Side-chain changes in a minibinder against an actinomycete HicB protein

A phenylalanine on a β-strand, directly after a loop lysine, marks the site studied on this target, a HicB family protein (possibly a single domain) from an Actinomycetes toxin-antitoxin system. The site also includes a helical face of mixed acidic and nonpolar residues. All structures and binding effects described here were computed, not measured.

Target sequence: MTDFTARVVRDGKFWFITVDGVDGATQARTVREIEPMARDYISIMLGLPESEIMLATHIQLPAGAQAHLDRMAALRRESARAQTEAAEESRSAARELKASGLTTREVGSLMGVSHQRAHQLLSA

Starting 89-residue binder: MSADEIMRKALAELLGVPADDVPSPLRQEEEQRNFRQRARELAEQSGDPEYLRRKLAEAQAKLEENDPDSYMASSLRGKIEIIRELIAE

Computed backbone of the complex, before any changes:
Amino acid sequence: MTDFTARVVRDGKFWFITVDGVDGATQARTVREIEPMARDYISIMLGLPESEIMLATHIQLPAGAQAHLDRMAALRRESARAQTEAAEESRSAARELKASGLTTREVGSLMGVSHQRAHQLLSA
Amino acid sequence: MSADEIMRKALAELLGVPADDVPSPLRQEEEQRNFRQRARELAEQSGDPEYLRRKLAEAQAKLEENDPDSYMASSLRGKIEIIRELIAE
Repeated sequence: MTDFTARVVRDGKFWFITVDGVDGATQARTVREIEPMARDYISIMLGLPESEIMLATHIQLPAGAQAHLDRMAALRRESARAQTEAAEESRSAARELKASGLTTREVGSLMGVSHQRAHQLLSA
Repeated sequence: MSADEIMRKALAELLGVPADDVPSPLRQEEEQRNFRQRARELAEQSGDPEYLRRKLAEAQAKLEENDPDSYMASSLRGKIEIIRELIAE
């Protein structure tokens, strides 16, 4: 077994470390020490050279912080979707204005965009 | 208050440091027990009468490569003492 996942939670000023498939646990004081401590622990418990250990660390954030990060990510996804939809609606609006007989310049003026931008919307 | 928290506070007072700056004593005890058991098992499985002395030398060398104030250094000192005890058995 050369691929391992370390699970890390905060404990006072320390980090408590468990490793999937390895009994027991270890600790680290700083984030920078997490990987070395986990690697040393795996090496000892399994009798493997440290060079043969591929390690991924998963740090569990406090529940409140995790909730805020989850909401931030959701809002960013919603914002990206809204931006895409707005771009689609802008292209549709430009096409309807052009079909009604307006020049590209007039389309840009009505939509509050440059002539060049109106041309881009109509070319998509 | 948990037993771990009670022990942590007692150790913090003895050491003159804040309680949240003391690693969990119960978790350290468990880690030390696991290490001792595993080291003994590996030494037996190896069939190498010098296994523990080799591991002692490796731990001592690693200790010298680390900041003496680091958690790794503190952990290695504990492991070195355990290996010495196993050799003395």

Each variant was made from the running best, initially the starting design, and compared with it.

The first variant, p.Tyr71Lys, replaced a helix 4 tyrosine that lay against target Phe14, Gln27, Ala28, Arg29 and Met37 and hydrogen-bonded to Glu33 through backbone. The change was predicted to be severely damaging, and no reliable binding mode emerged. A slender, charged lysine probably could not cover the surface occupied by the ring.

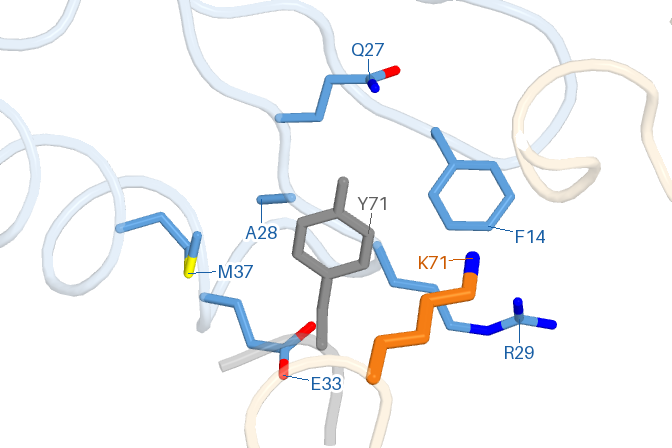
p.Tyr71Lys laid onto the earlier pose near target Phe14, Gln27 and Met37, with the old side chain gray, the new one orange and target residues blue. Each close-up shows one of several predicted models, with close polar atoms joined by dashes; the text follows the consensus of the predictions, so the two can differ.

Binder Glu31, in helix 2, touched and hydrogen-bonded to target Thr26 before the change p.Glu31Lys. The calculation disfavored this variant and left its placement uncertain. Lysine cannot accept a hydrogen bond as a carboxylate does, which may explain the loss.

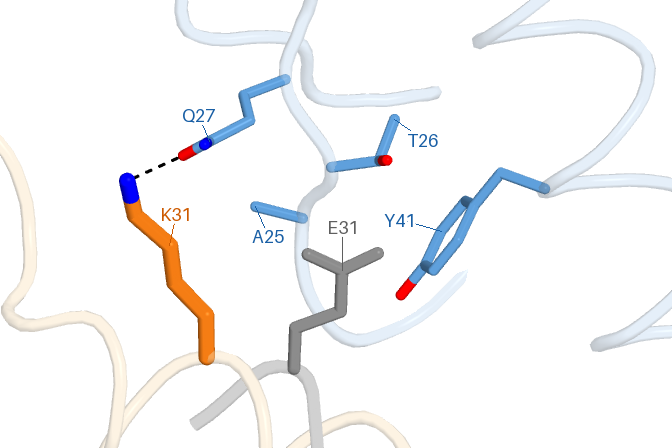
p.Glu31Lys with target Ala25, Thr26, Gln27 and Tyr41.

Further along helix 2, p.Arg38Met replaced an arginine that rested on target Met45 and hydrogen-bonded to its backbone. The modelled interaction became much weaker, with no dependable pose. Methionine offers a long nonpolar chain but no donor, suggesting that the bond to the backbone mattered.

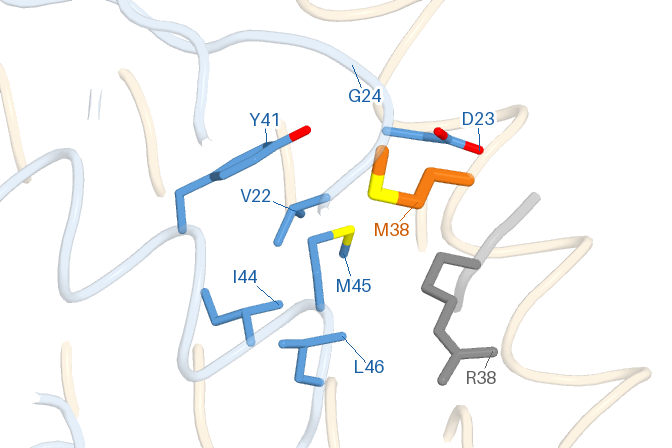
p.Arg38Met with target residues including Tyr41, Ile44 and Met45.

The change p.Asp20Glu lengthened a binder residue that contacted target Lys13 and shared a backbone-to-backbone hydrogen bond with it. It was predicted to be tolerated, without gain, and was not kept. Glu20 formed a salt bridge to Lys13 in place of the backbone bond, perhaps an even exchange.

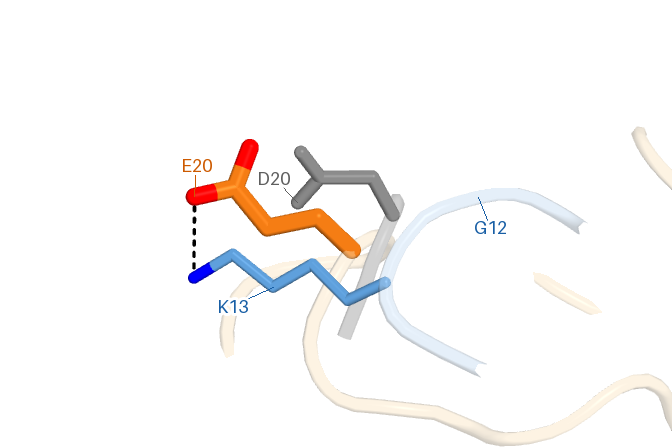
p.Asp20Glu with target Gly12 and Lys13.

In p.Asp21Met, the original aspartate touched target Lys13 and paired with target Arg29. Expected affinity was essentially unchanged, and the running best stayed. Met21 only grazed target Lys13 and Phe14, but binder Asp69 gained a backbone hydrogen bond to Arg29, possibly offsetting the lost salt bridge.

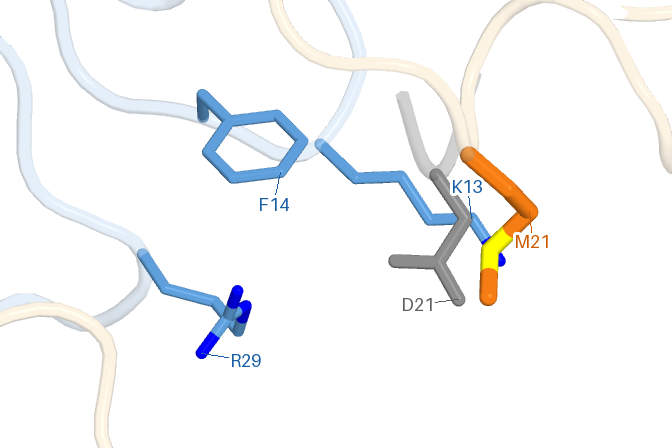
p.Asp21Met with target Lys13, Phe14 and Arg29.

One variant combined p.Asp21Asn, at that same aspartate, with p.Arg27Tyr, at an arginine that formed a salt bridge with target Asp11 and lay on target Phe16. Together they were expected to reduce affinity, and the pose was unresolved. Both removed a charge that had a partner on the target, but their effects could not be separated.

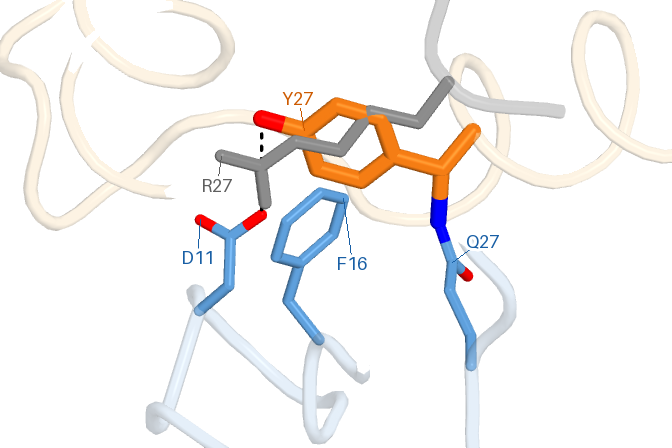
p.Arg27Tyr with target Asp11, Phe16 and Gln27.

Binder Asn34 made only glancing contact with target Gly24 and Met45, and p.Asn34Gln extended it by a methylene group. The modelled interaction got weaker and could not be placed with confidence. The sparse original contacts did not explain this result.

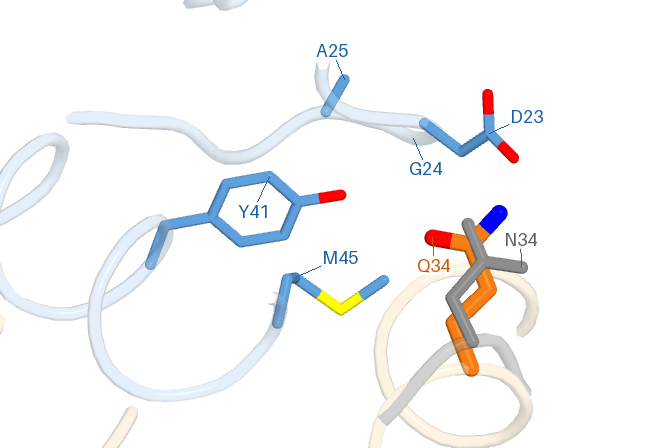
p.Asn34Gln with target residues including Gly24, Tyr41 and Met45.

In helix 4, p.Met72Gln replaced a methionine seated on Pro36, Met37 and Asp40 of the target helix. This was predicted to be damaging, and no trustworthy pose was obtained. A polar amide of similar length was probably a poorer match for the nonpolar proline and methionine.

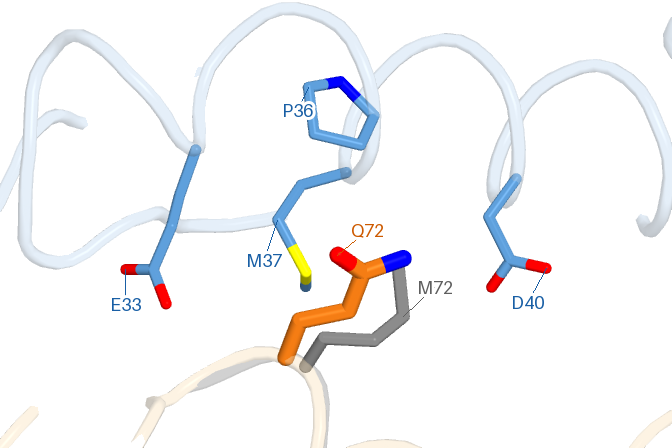
p.Met72Gln with target Glu33, Pro36, Met37 and Asp40.

The change p.Glu31Asp shortened the binder's hydrogen-bond partner for target Thr26 while keeping its charge. It was strongly disfavored by the calculation, which gave no settled pose. Taken with the lysine result, this suggested that the position needed both an acceptor and the reach of glutamate.

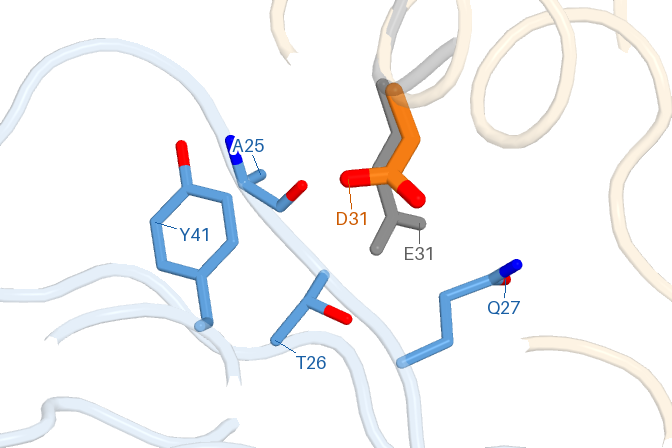
p.Glu31Asp with target Ala25, Thr26, Gln27 and Tyr41.

Next, p.Arg27Lys altered the arginine contacting target Asp11 and Phe16, while p.Ser75Trp enlarged a serine that just brushed target Met37. The pair was expected to reduce affinity, and the binding mode became uncertain. Loss of the flat guanidinium group, crowding by tryptophan, or both could have been responsible.

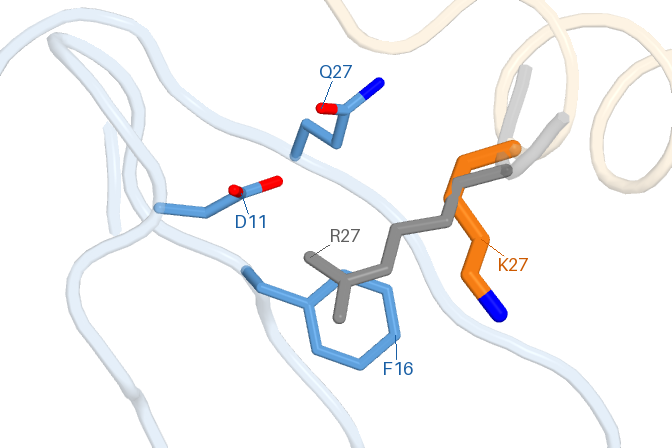
p.Arg27Lys with target Asp11, Phe16 and Gln27.

With p.Met72Tyr, an aromatic residue replaced the methionine lying on target Pro36, Met37 and Asp40. The change was predicted to be advantageous, and this variant became the running best. Tyr72 kept those contacts and added packing on target Glu33, a backbone hydrogen bond to Glu33 and a hydrogen bond to Asp40. Elsewhere, binder Ser24, Asn34 and Arg38 gained contacts with target Gln27, Met45 and Ile44, respectively, while binder Lys79 let go of Asp40 and Ile44. Unlike glutamine, tyrosine probably supplied broad nonpolar cover along with its polar tip.

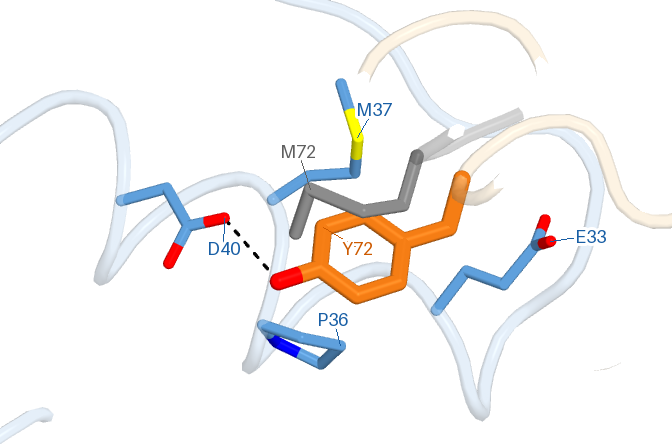
p.Met72Tyr with target Glu33, Pro36, Met37 and Asp40.

The change p.Asp20Glu was then made in this new background, where the aspartate still had its contact and backbone bond with target Lys13. This time the modelled interaction became far weaker. Glu20 preserved both contacts, so they did not account for the drop. The earlier salt bridge was absent, and the two results showed that a change's predicted effect can depend on its background.

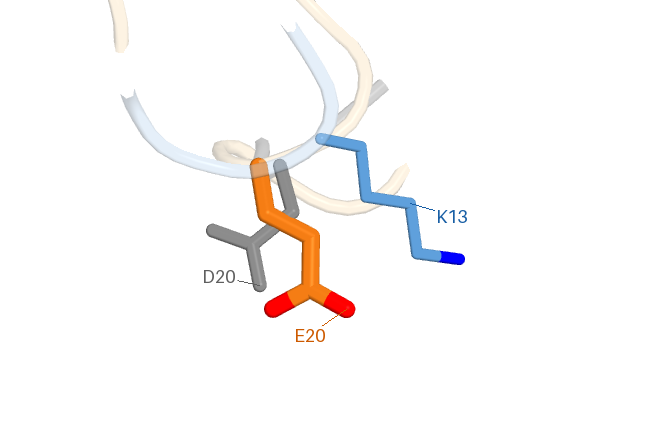
p.Asp20Glu with target Lys13.

Another variant joined p.Met7Ala, at a helix 1 residue with no persistent target contact, to p.Pro23Lys, at a proline resting on target Phe14. The calculation favored the pair, and both were carried forward in a new running best. Ala7 likewise made no lasting contact, whereas Lys23 formed a salt bridge with target Asp11. Binder Ser24 now touched target Phe14 and gained a further hydrogen bond to target Gln27, which binder Arg27 also reached. The Arg8–Asp11 and Asp21–Arg29 salt bridges and the Asp20–Lys13 backbone bond (binder residues first) were lost. The rearranged contacts may have suited the target's strands better, but neither change was tested alone.

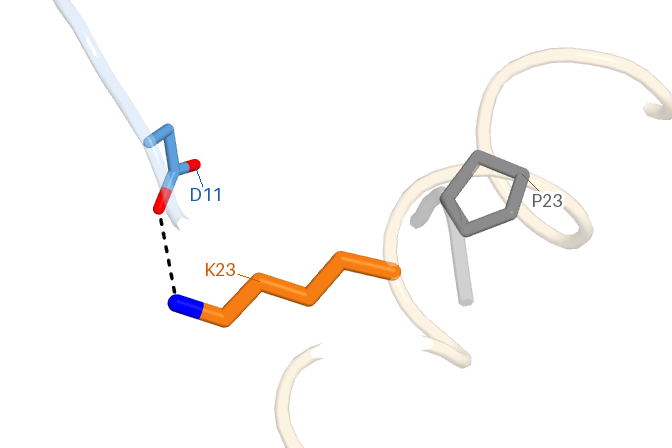
p.Pro23Lys with target Asp11, the old binder laid onto the new pose.

The change p.Arg27Ala truncated the arginine that now bridged to target Asp11 and lay against target Phe16 and Gln27. A large reduction in affinity was expected, and no reliable pose remained. This single change implicated the arginine directly: its charge and long packing surface apparently mattered even with binder Lys23 available to Asp11.

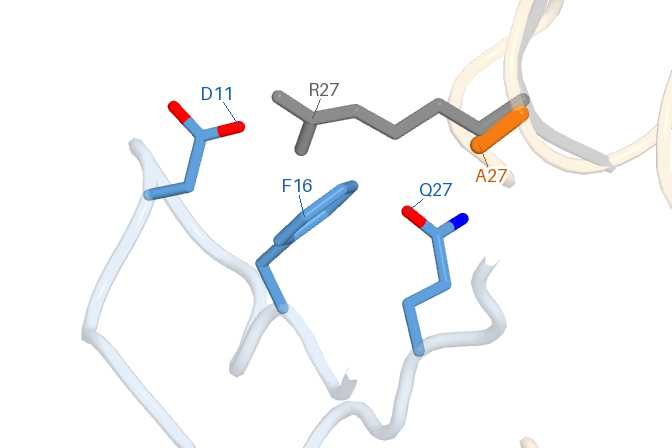
p.Arg27Ala with target Asp11, Phe16 and Gln27.

Binder Tyr71 retained its original contacts and had added a hydrogen bond to target Gln27 when p.Tyr71Glu was tried. The variant was predicted to be highly damaging, and its position on the target was undetermined. Since both charges had fared badly here, loss of the aromatic ring was the likeliest shared cause.

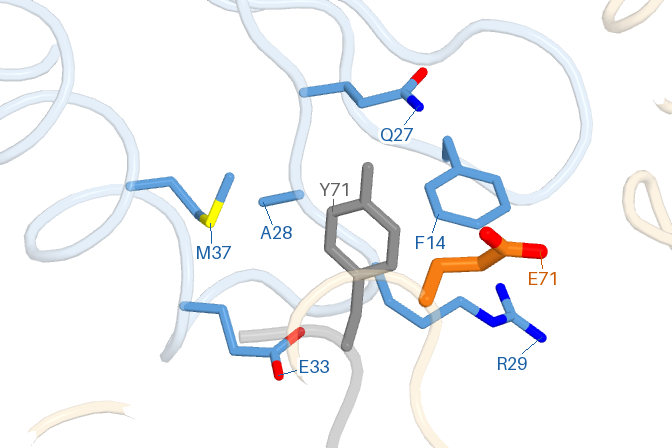
p.Tyr71Glu laid onto the earlier pose near target Phe14, Gln27, Arg29 and Met37.

In p.Ser24Ala, the hydroxyl was removed from a serine that touched target Phe14 and bonded to target Gln27 through both side chain and backbone. The change was expected to enhance affinity and was adopted into the running best. Ala24 kept the Phe14 contact and the backbone bond, losing only the side-chain bond. A methyl group may have suited the neighboring ring better, and alanine also tends to stabilize helices.

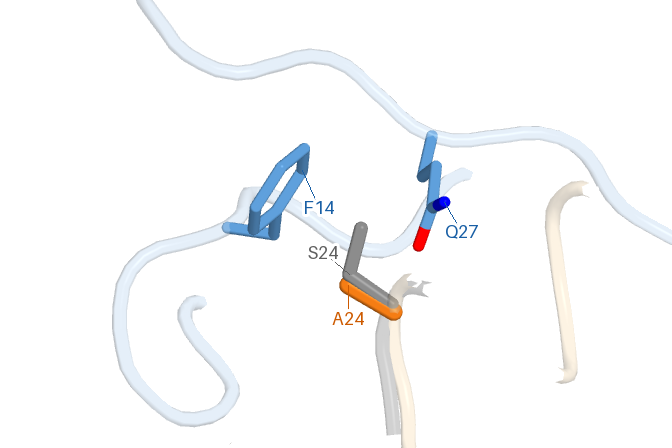
p.Ser24Ala with target Phe14 and Gln27.

In helix 3, p.Lys62Arg replaced a lysine that formed salt bridges with target Asp40 and Glu50. The calculation heavily disfavored it, and the running best was retained. Arg62 made the same salt bridges, so the contacts left the result unexplained.

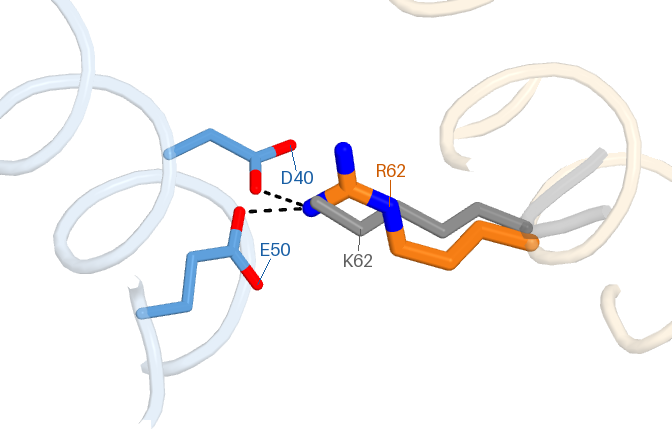
p.Lys62Arg with target Asp40 and Glu50.

The best design overall carried p.Met7Ala, p.Pro23Lys, p.Ser24Ala and p.Met72Tyr. Its modelled interaction was much stronger than that of the starting design, and its interface was predicted with confidence.

Final binder: MSADEIARKALAELLGVPADDVKAPLRQEEEQRNFRQRARELAEQSGDPEYLRRKLAEAQAKLEENDPDSYYASSLRGKIEIIRELIAE

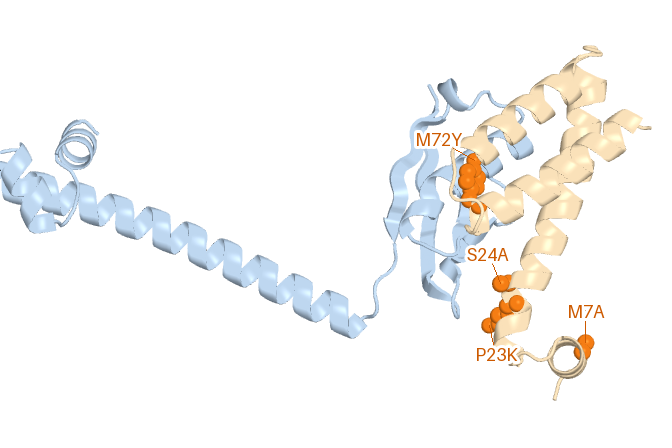
The final complex, with the target pale blue, the binder pale orange and side chains that differ from the start shown as orange spheres.

For this target, the predictions favored an interface carried mainly by binder helices 2 and 4. In helix 4 they favored adjacent tyrosines, with Tyr71 spanning target Phe14, Gln27 and Met37, and Tyr72 covering Pro36 and Met37 while bonding to Asp40. In helix 2 they favored a small nonpolar Ala24 against target Phe14, Arg27 across Asp11 and Phe16, a full-length Glu31 at Thr26, and Arg38 as a donor to the backbone of Ile44 and Met45. Lys62 was preferred to arginine at target Asp40 and Glu50. Binder Lys23 (at Asp11) and Phe35 and Leu42 (on Ile44) also contributed contacts, although none was tested in isolation.

The predictions argued against charged residues at binder position 71, glutamine at 72, lysine or aspartate at 31, and removal of the arginine at 27 or 38. They also cautioned against assuming that conservative changes are safe, since p.Asn34Gln, p.Lys62Arg and, in one background, p.Asp20Glu all weakened the modelled interaction.